Side-chain chemistry of a minibinder against a phage-related protein

How can a small protein cover a surface where oily side chains lie among charged and polar ones? Burying the oily groups pays, but each polar group stripped of water needs a new partner. That was the problem posed to an 86-residue minibinder by a site on a phage-related protein from Pseudomonadota. All structures and binding outcomes here were computed, not measured.

Target sequence: MKRIEFRGTALVDLRDFPQSIKRDAGFQLDKVQNGLPPDDFKPMKTIGAGVVELRVRDESGAFRVVYVAKFESAIYLLHCFQKKTPKGRQA

Starting binder: MSKSLALFILKFMVYQNEDAKKFVEERGIDLNKFSLKEKKKLIVELYDIIKETEKETGGITASELLEVFYGLDDKEYEKIKKEVEQ

Co-folded model of the target and the binder:
């Protein structure tokens, strides 16, 4: 069974996100657990092979969840943060 | 709680806990076919199994992840349990 695990500060980072964002991230990670890509993501090959930036947003802001899912043991969440986007851009 | 949210919670429970997975598999349960009320009853059953069997993996338990991602803690569990017992 391929479960979600946390590394580094990822859990602490994620706990600070709005609940709606955390819930949406959970929905997208469910897709990854089923071998499907999330709806909105960016491969981060310069950070490492198989590293992906999951992208989630709502009225509270734009958020990013960096993970790696190439391993059989688990999906590893590595880092989470809110994108600092100028307010003049559409959310 | 919507039917789709309940489905995601149930799938998460099965992915994060082997005993929850066994419970569902042994009974031949198709999570997609359950009504909302049936899903809520199963959430209560699987939450109990998770709390009794969970192991800390990577510094966190399955019940903690349910709280983090879905807001499902002991308080929300009791609310759901009360709803389905009526």
């Amino acid at each position: 069974m391929k479960r979600i695990e946390f590394r580094g500060t990822a859990l602490v980072d994620l706990r600070d996100f709005p609940q709606s964002i955390k819930r949406d991230a959970g929905f997208q990670l469910d897709k990854v657990q089923n071998g499907l890509p999330p709806d909105d993501f960016k491969p981060m090959k310069t950070i490492g092979a198989g590293v992906v930036e999951l992208r989630v947003r709502d009225e509270s802001g734009a958020f990013r969840v960096v993970y790696v899912a190439k391993f059989e043991s688990a999906i590893y969440l590595l880092h989470c943060f809110q994108k600092k986007t100028p307010k003049g851009r559409q959310a | 709680m919507s039917k789709s949210l309940a489905l995601f919670i149930l799938k998460f429970m099965v992915y994060q806990n082997e005993d929850a997975k066994k419970f569902v598999e042994e009974r031949g349960i198709d999570l997609n076919k359950f009504s909302l009320k049936e899903k809520k009853k199963l959430i209560v059953e699987l939450y109990d199994i998770i709390k009794e069997t969970e192991k800390e993996t990577g510094g966190i338990t399955a019940s903690e992840l349910l709280e983090v991602f879905y807001g499902l803690d002991d308080k929300e569990y009791e609310k759901i349990k009360k709803e389905v017992e009526q």

Each round mutated the best design so far, called the template, and was judged against it.

Round 1, E67N+F69W in the binder's fourth helix, scored below the template. E67 had formed a salt bridge with target R15, while F69 nestled among target I4, F6, L14, A25, G26 and L29. The variant could not be placed reliably. Tryptophan may have crowded the pocket, or the lost charge may have mattered.

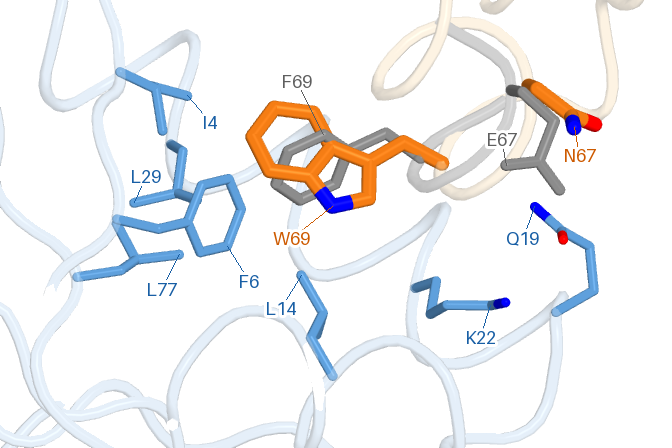
E67N+F69W overlaid on the earlier pose, with old side chains gray, new ones orange, and target residues including F6, L14 and L29 blue. Dashes in these pictures mark polar contacts in a single prediction; a bond that most other predictions lack is treated as absent in the text.

In round 2, Y15N in the first helix scored about level with the template. Tyrosine had touched target M1, Q33 and N34, hydrogen-bonding to N34. Asparagine kept the M1 contact and bonded to target D30 instead, while binder K11 lost its salt bridge there. The mutation was not kept.

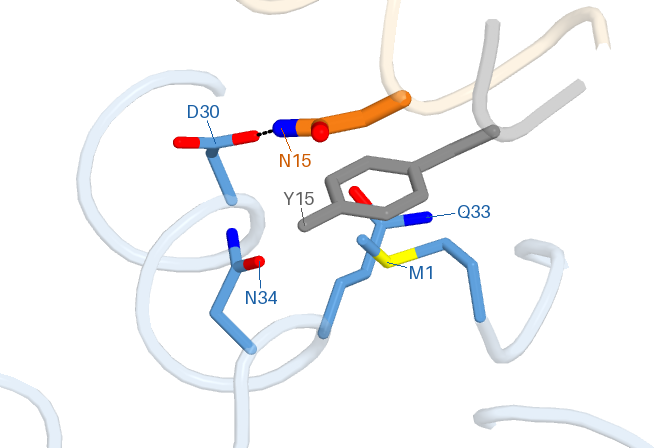
Y15N with target M1, D30, Q33 and N34.

Round 3 tried F69L, which the calculation disfavored. No dependable binding geometry emerged. Leucine is hydrophobic too, so the target's pocket probably needed the size and flat shape of phenylalanine.

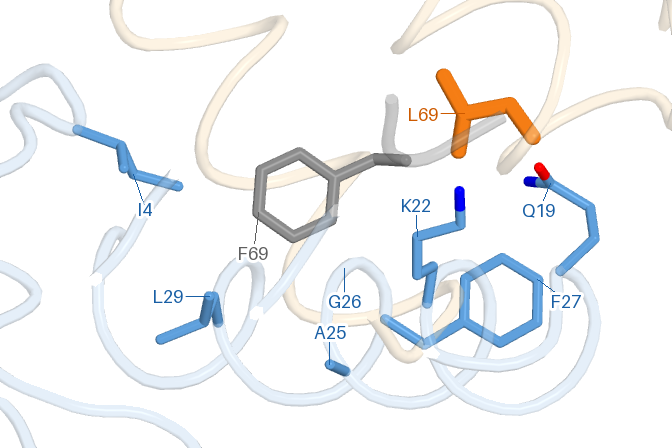
F69L overlaid on the earlier pose, with target I4, A25, G26 and L29.

Y15E, in round 4, made little difference to the prediction. Glutamate still touched target M1 but gave up Q33 and N34 and sat near the like-charged D30. Tolerance of that pairing suggested an undemanding position, and tyrosine stayed.

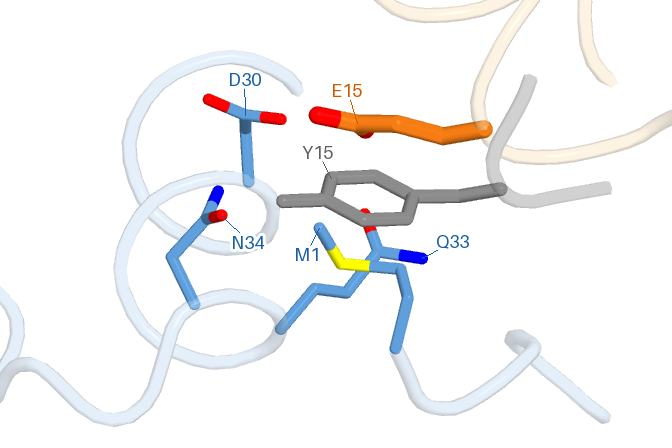
Y15E beside target M1, D30, Q33 and N34.

Round 5 introduced Q16M in the first helix and gave a poorer predicted binder. Glutamine had rested against target R3 and hydrogen-bonded to the backbone of target I4. The variant's placement was uncertain, but methionine cannot donate a side-chain hydrogen bond, a plausible cause.

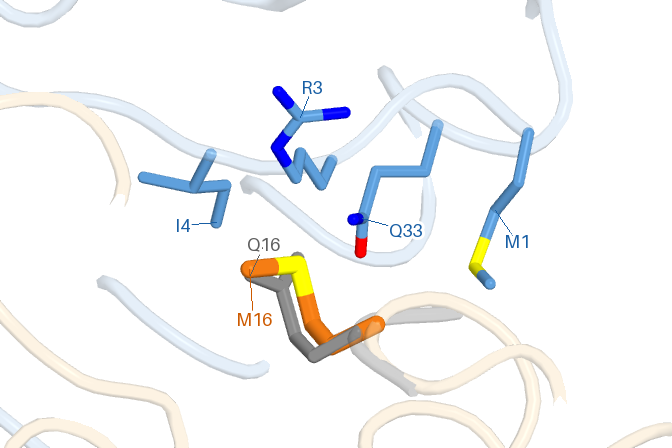
Q16M overlaid on the earlier pose, with target R3, I4 and Q33.

Round 6, K11R in the first helix, scored far above the template. Arginine preserved lysine's salt bridge with target D30 and added a hydrogen bond to target N34. Its broad guanidinium group, which donates hydrogen bonds in several directions, probably suited this polar patch better. K11R was carried forward.

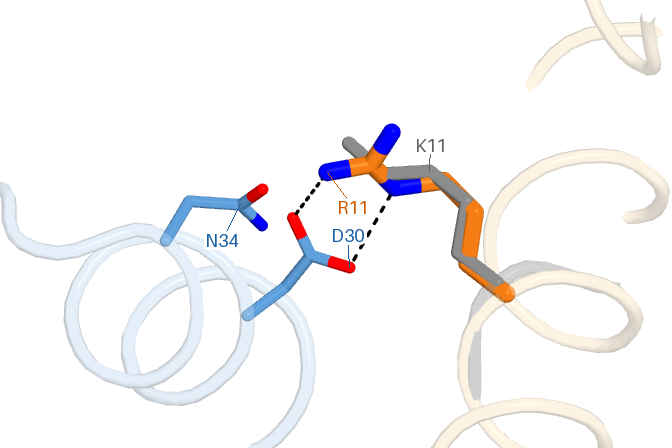
K11R with target D30 and N34.

Round 7 combined F8L+L65F, in the first and fourth helices, and was strongly disfavored by the calculation. Binder L8 still met target F27 and D30, and F65 reached target I4 as well as F6. However, binder F69 lost target A25, and binder L5 lost target F27. Extra bulk may have disturbed the packing, though neither mutation could be blamed alone.

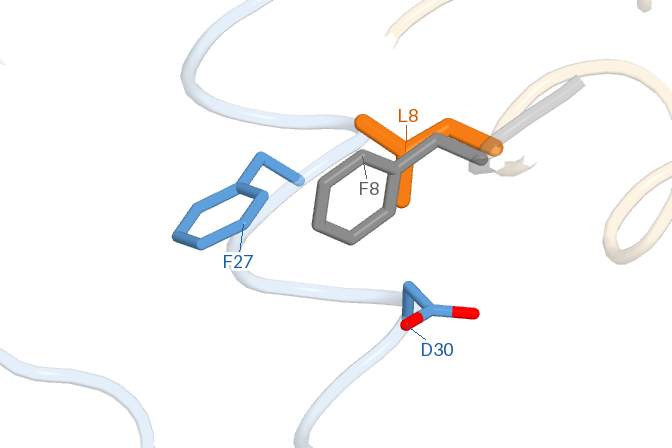
F8L with target F27 and D30.

With S4K+L65G, round 8 produced a better predicted binder. In the first helix, lysine lay against target F27, where serine had made no lasting contact. Glycine gave up leucine's contact with target F6, while binder G58 gained a backbone-to-backbone hydrogen bond with that residue. Removing bulk may have let the loop settle, but the credit could not be divided. Both mutations entered the template.

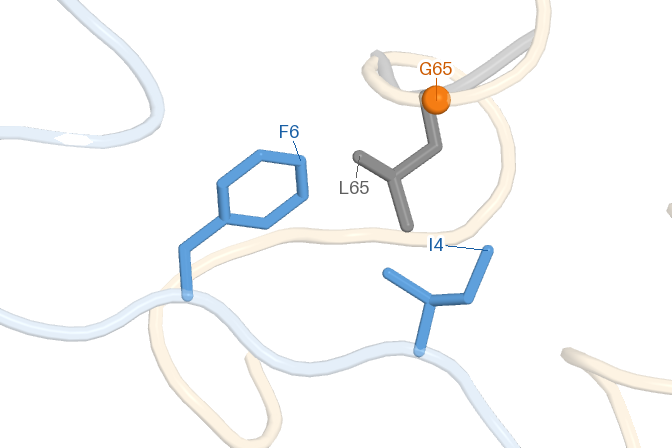
L65G with target I4 and F6.

In round 9, the calculation favored G59N, in the loop before the fourth helix. Glycine had grazed target F6 and L11, and asparagine only brushed target E5. Nearby, binder T61 gained a hydrogen bond to target E5 and contact with F6, and binder E64 met target L11. The benefit seemed indirect, and came even though binder R11 lost its bond to target N34. This variant became the template.

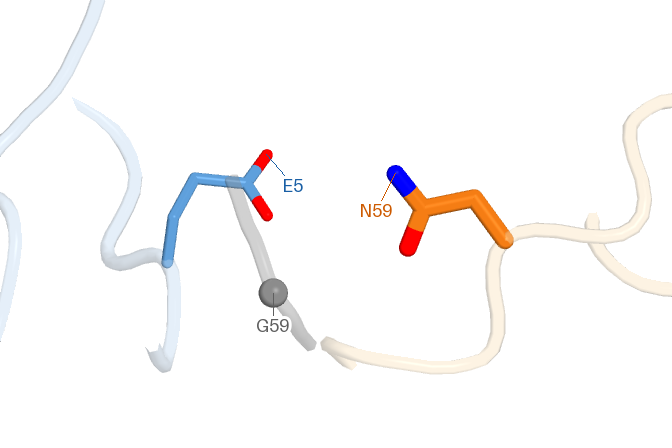
G59N near target E5, with the old binder overlaid on the new pose.

Round 10, Y15K, scored about the same as the template. Lysine retained contacts with target M1, Q33 and N34 and formed a salt bridge with target D30. Neither charge had helped at this position, and the template kept tyrosine.

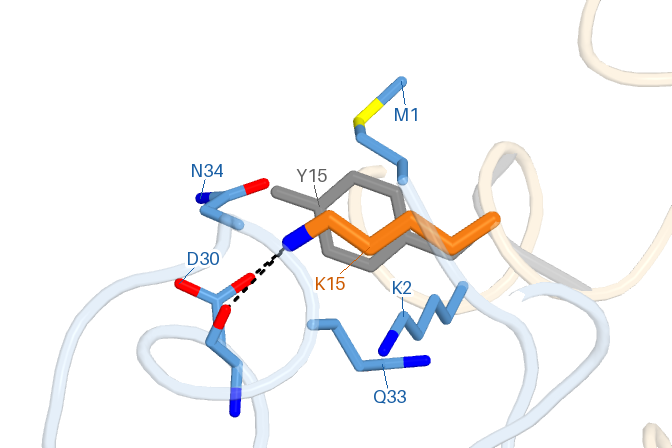
Y15K among target M1, D30, Q33 and N34.

Y70F, in the fourth helix, was neither favored nor disfavored in round 11. Removing the hydroxyl eliminated a hydrogen bond to the backbone of target G26, but the ring still covered target G26 and F27. The hydroxyl appeared dispensable, and the template was unchanged.

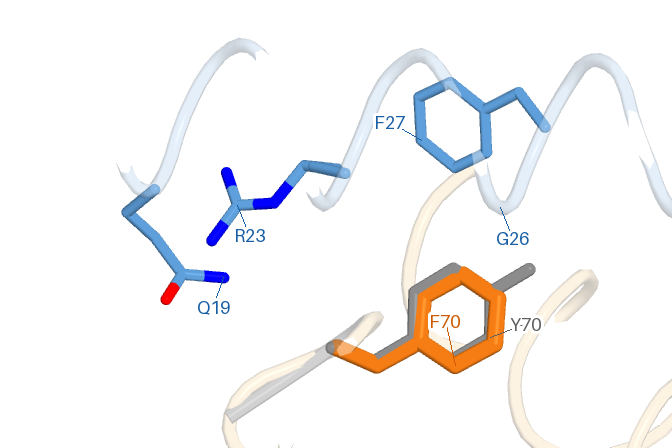
Y70F with target R23, G26 and F27.

Round 12 tested Q16F, a much poorer predicted binder. Phenylalanine still touched target R3 and I4 but lost glutamine's hydrogen bonds to the I4 backbone and to Q33. Binder T61 also lost its bond to target E5. Covering a backbone polar group without offering it a partner was probably costly.

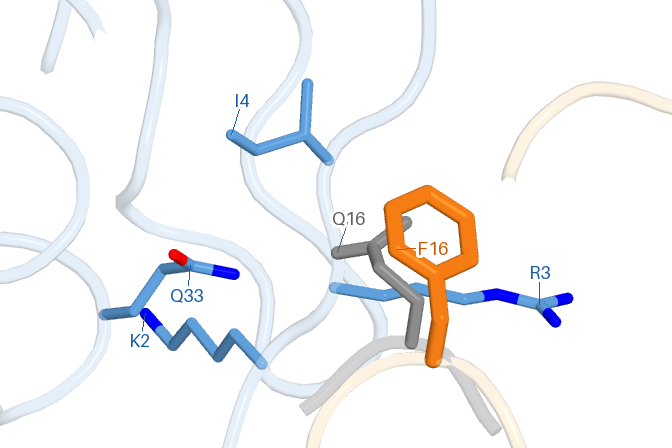
Q16F with target R3, I4 and Q33.

F8M+N59D, in round 13, left the prediction roughly unchanged. Methionine took over the ring's contacts with target F27 and D30. Aspartate formed a salt bridge with target R3 but approached the negative target E5, which lost its bond to binder T61. Gains and losses may have cancelled, and neither mutation was retained.

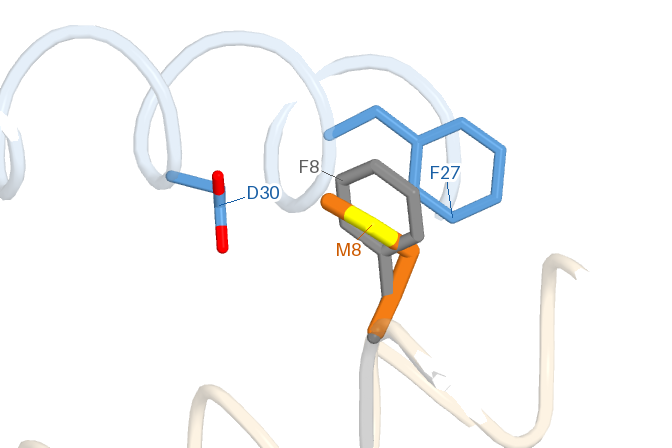
F8M beside target F27 and D30.

Round 14 reversed a charge with K4E and scored on a par with the template. Lysine's contact with target F27 disappeared without replacement, so it apparently contributed little. That hinted that L65G had mattered more in round 8. Lysine stayed.

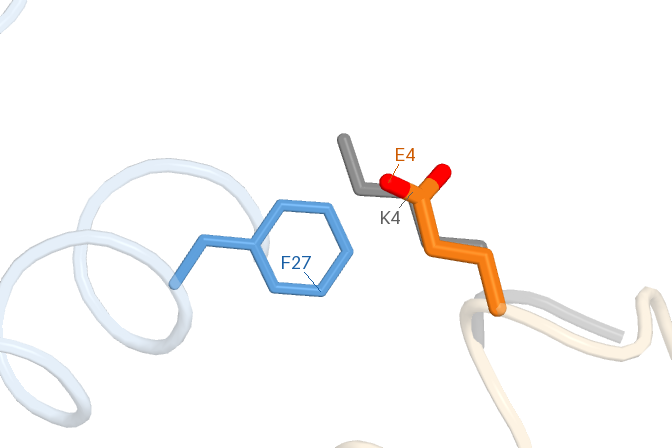
K4E with target F27.

In round 15, R11V scored below the template. Short, uncharged valine only skimmed target D30, where arginine had made a salt bridge. Together with the lysine comparison, this suggested that both the reach and the shape of the charged group counted.

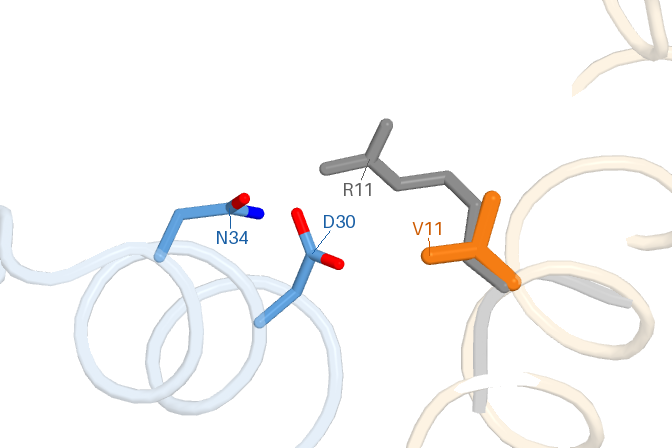
R11V with target D30 and N34.

Round 16, Q16H, gave a comparable predicted binder and was not adopted. Histidine lost the bond to target Q33 but kept the R3 contact and the bond to the I4 backbone. Binder T61 lost its bond to target E5, as it had with phenylalanine. The backbone bond therefore seemed the best explanation of why glutamine and histidine outscored the nonpolar replacements.

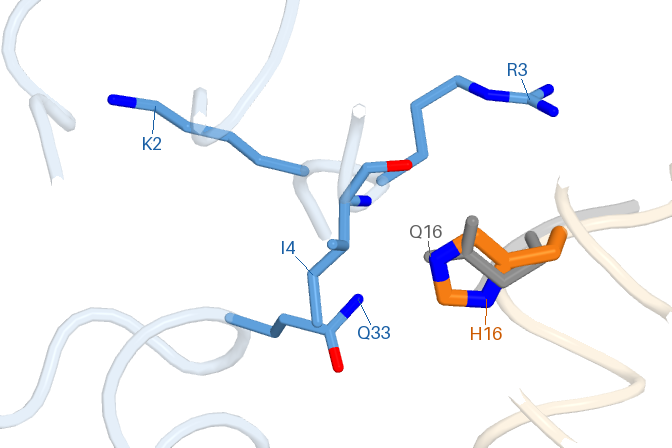
Q16H beside target R3, I4 and Q33.

The best design overall was the round 9 template, carrying S4K+K11R+G59N+L65G. It scored far above the start, and its interface was confidently modelled.

Its sequence: MSKKLALFILRFMVYQNEDAKKFVEERGIDLNKFSLKEKKKLIVELYDIIKETEKETGNITASEGLEVFYGLDDKEYEKIKKEVEQ

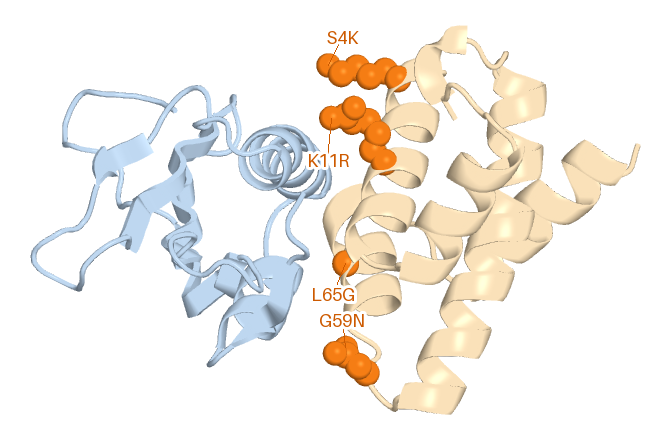
The final complex, with the target pale blue, the binder pale orange, and side chains that differ from the start as orange spheres.

What, then, did this target want? In the binder's fourth helix, the predictions favored phenylalanine at 69, seated in the target pocket of F6, L14, A25, G26 and L29. Beside it, binder V68 and an aromatic ring at 70 extended the packing, and E67 paired with target R15, although V68 was never varied and E67 never alone. In the first helix, they favored arginine at 11, facing target D30, and a side chain at 16 able to hydrogen-bond to the backbone of target I4. Asparagine at 59 was preferred to glycine, and glycine at 65 was favored in company with S4K.

Binder positions 4 and 15 accepted either charge. The predictions argued against leucine at 69, valine at 11 and nonpolar residues at 16, and, less certainly because those mutations came in pairs, against added bulk at 65 or 69.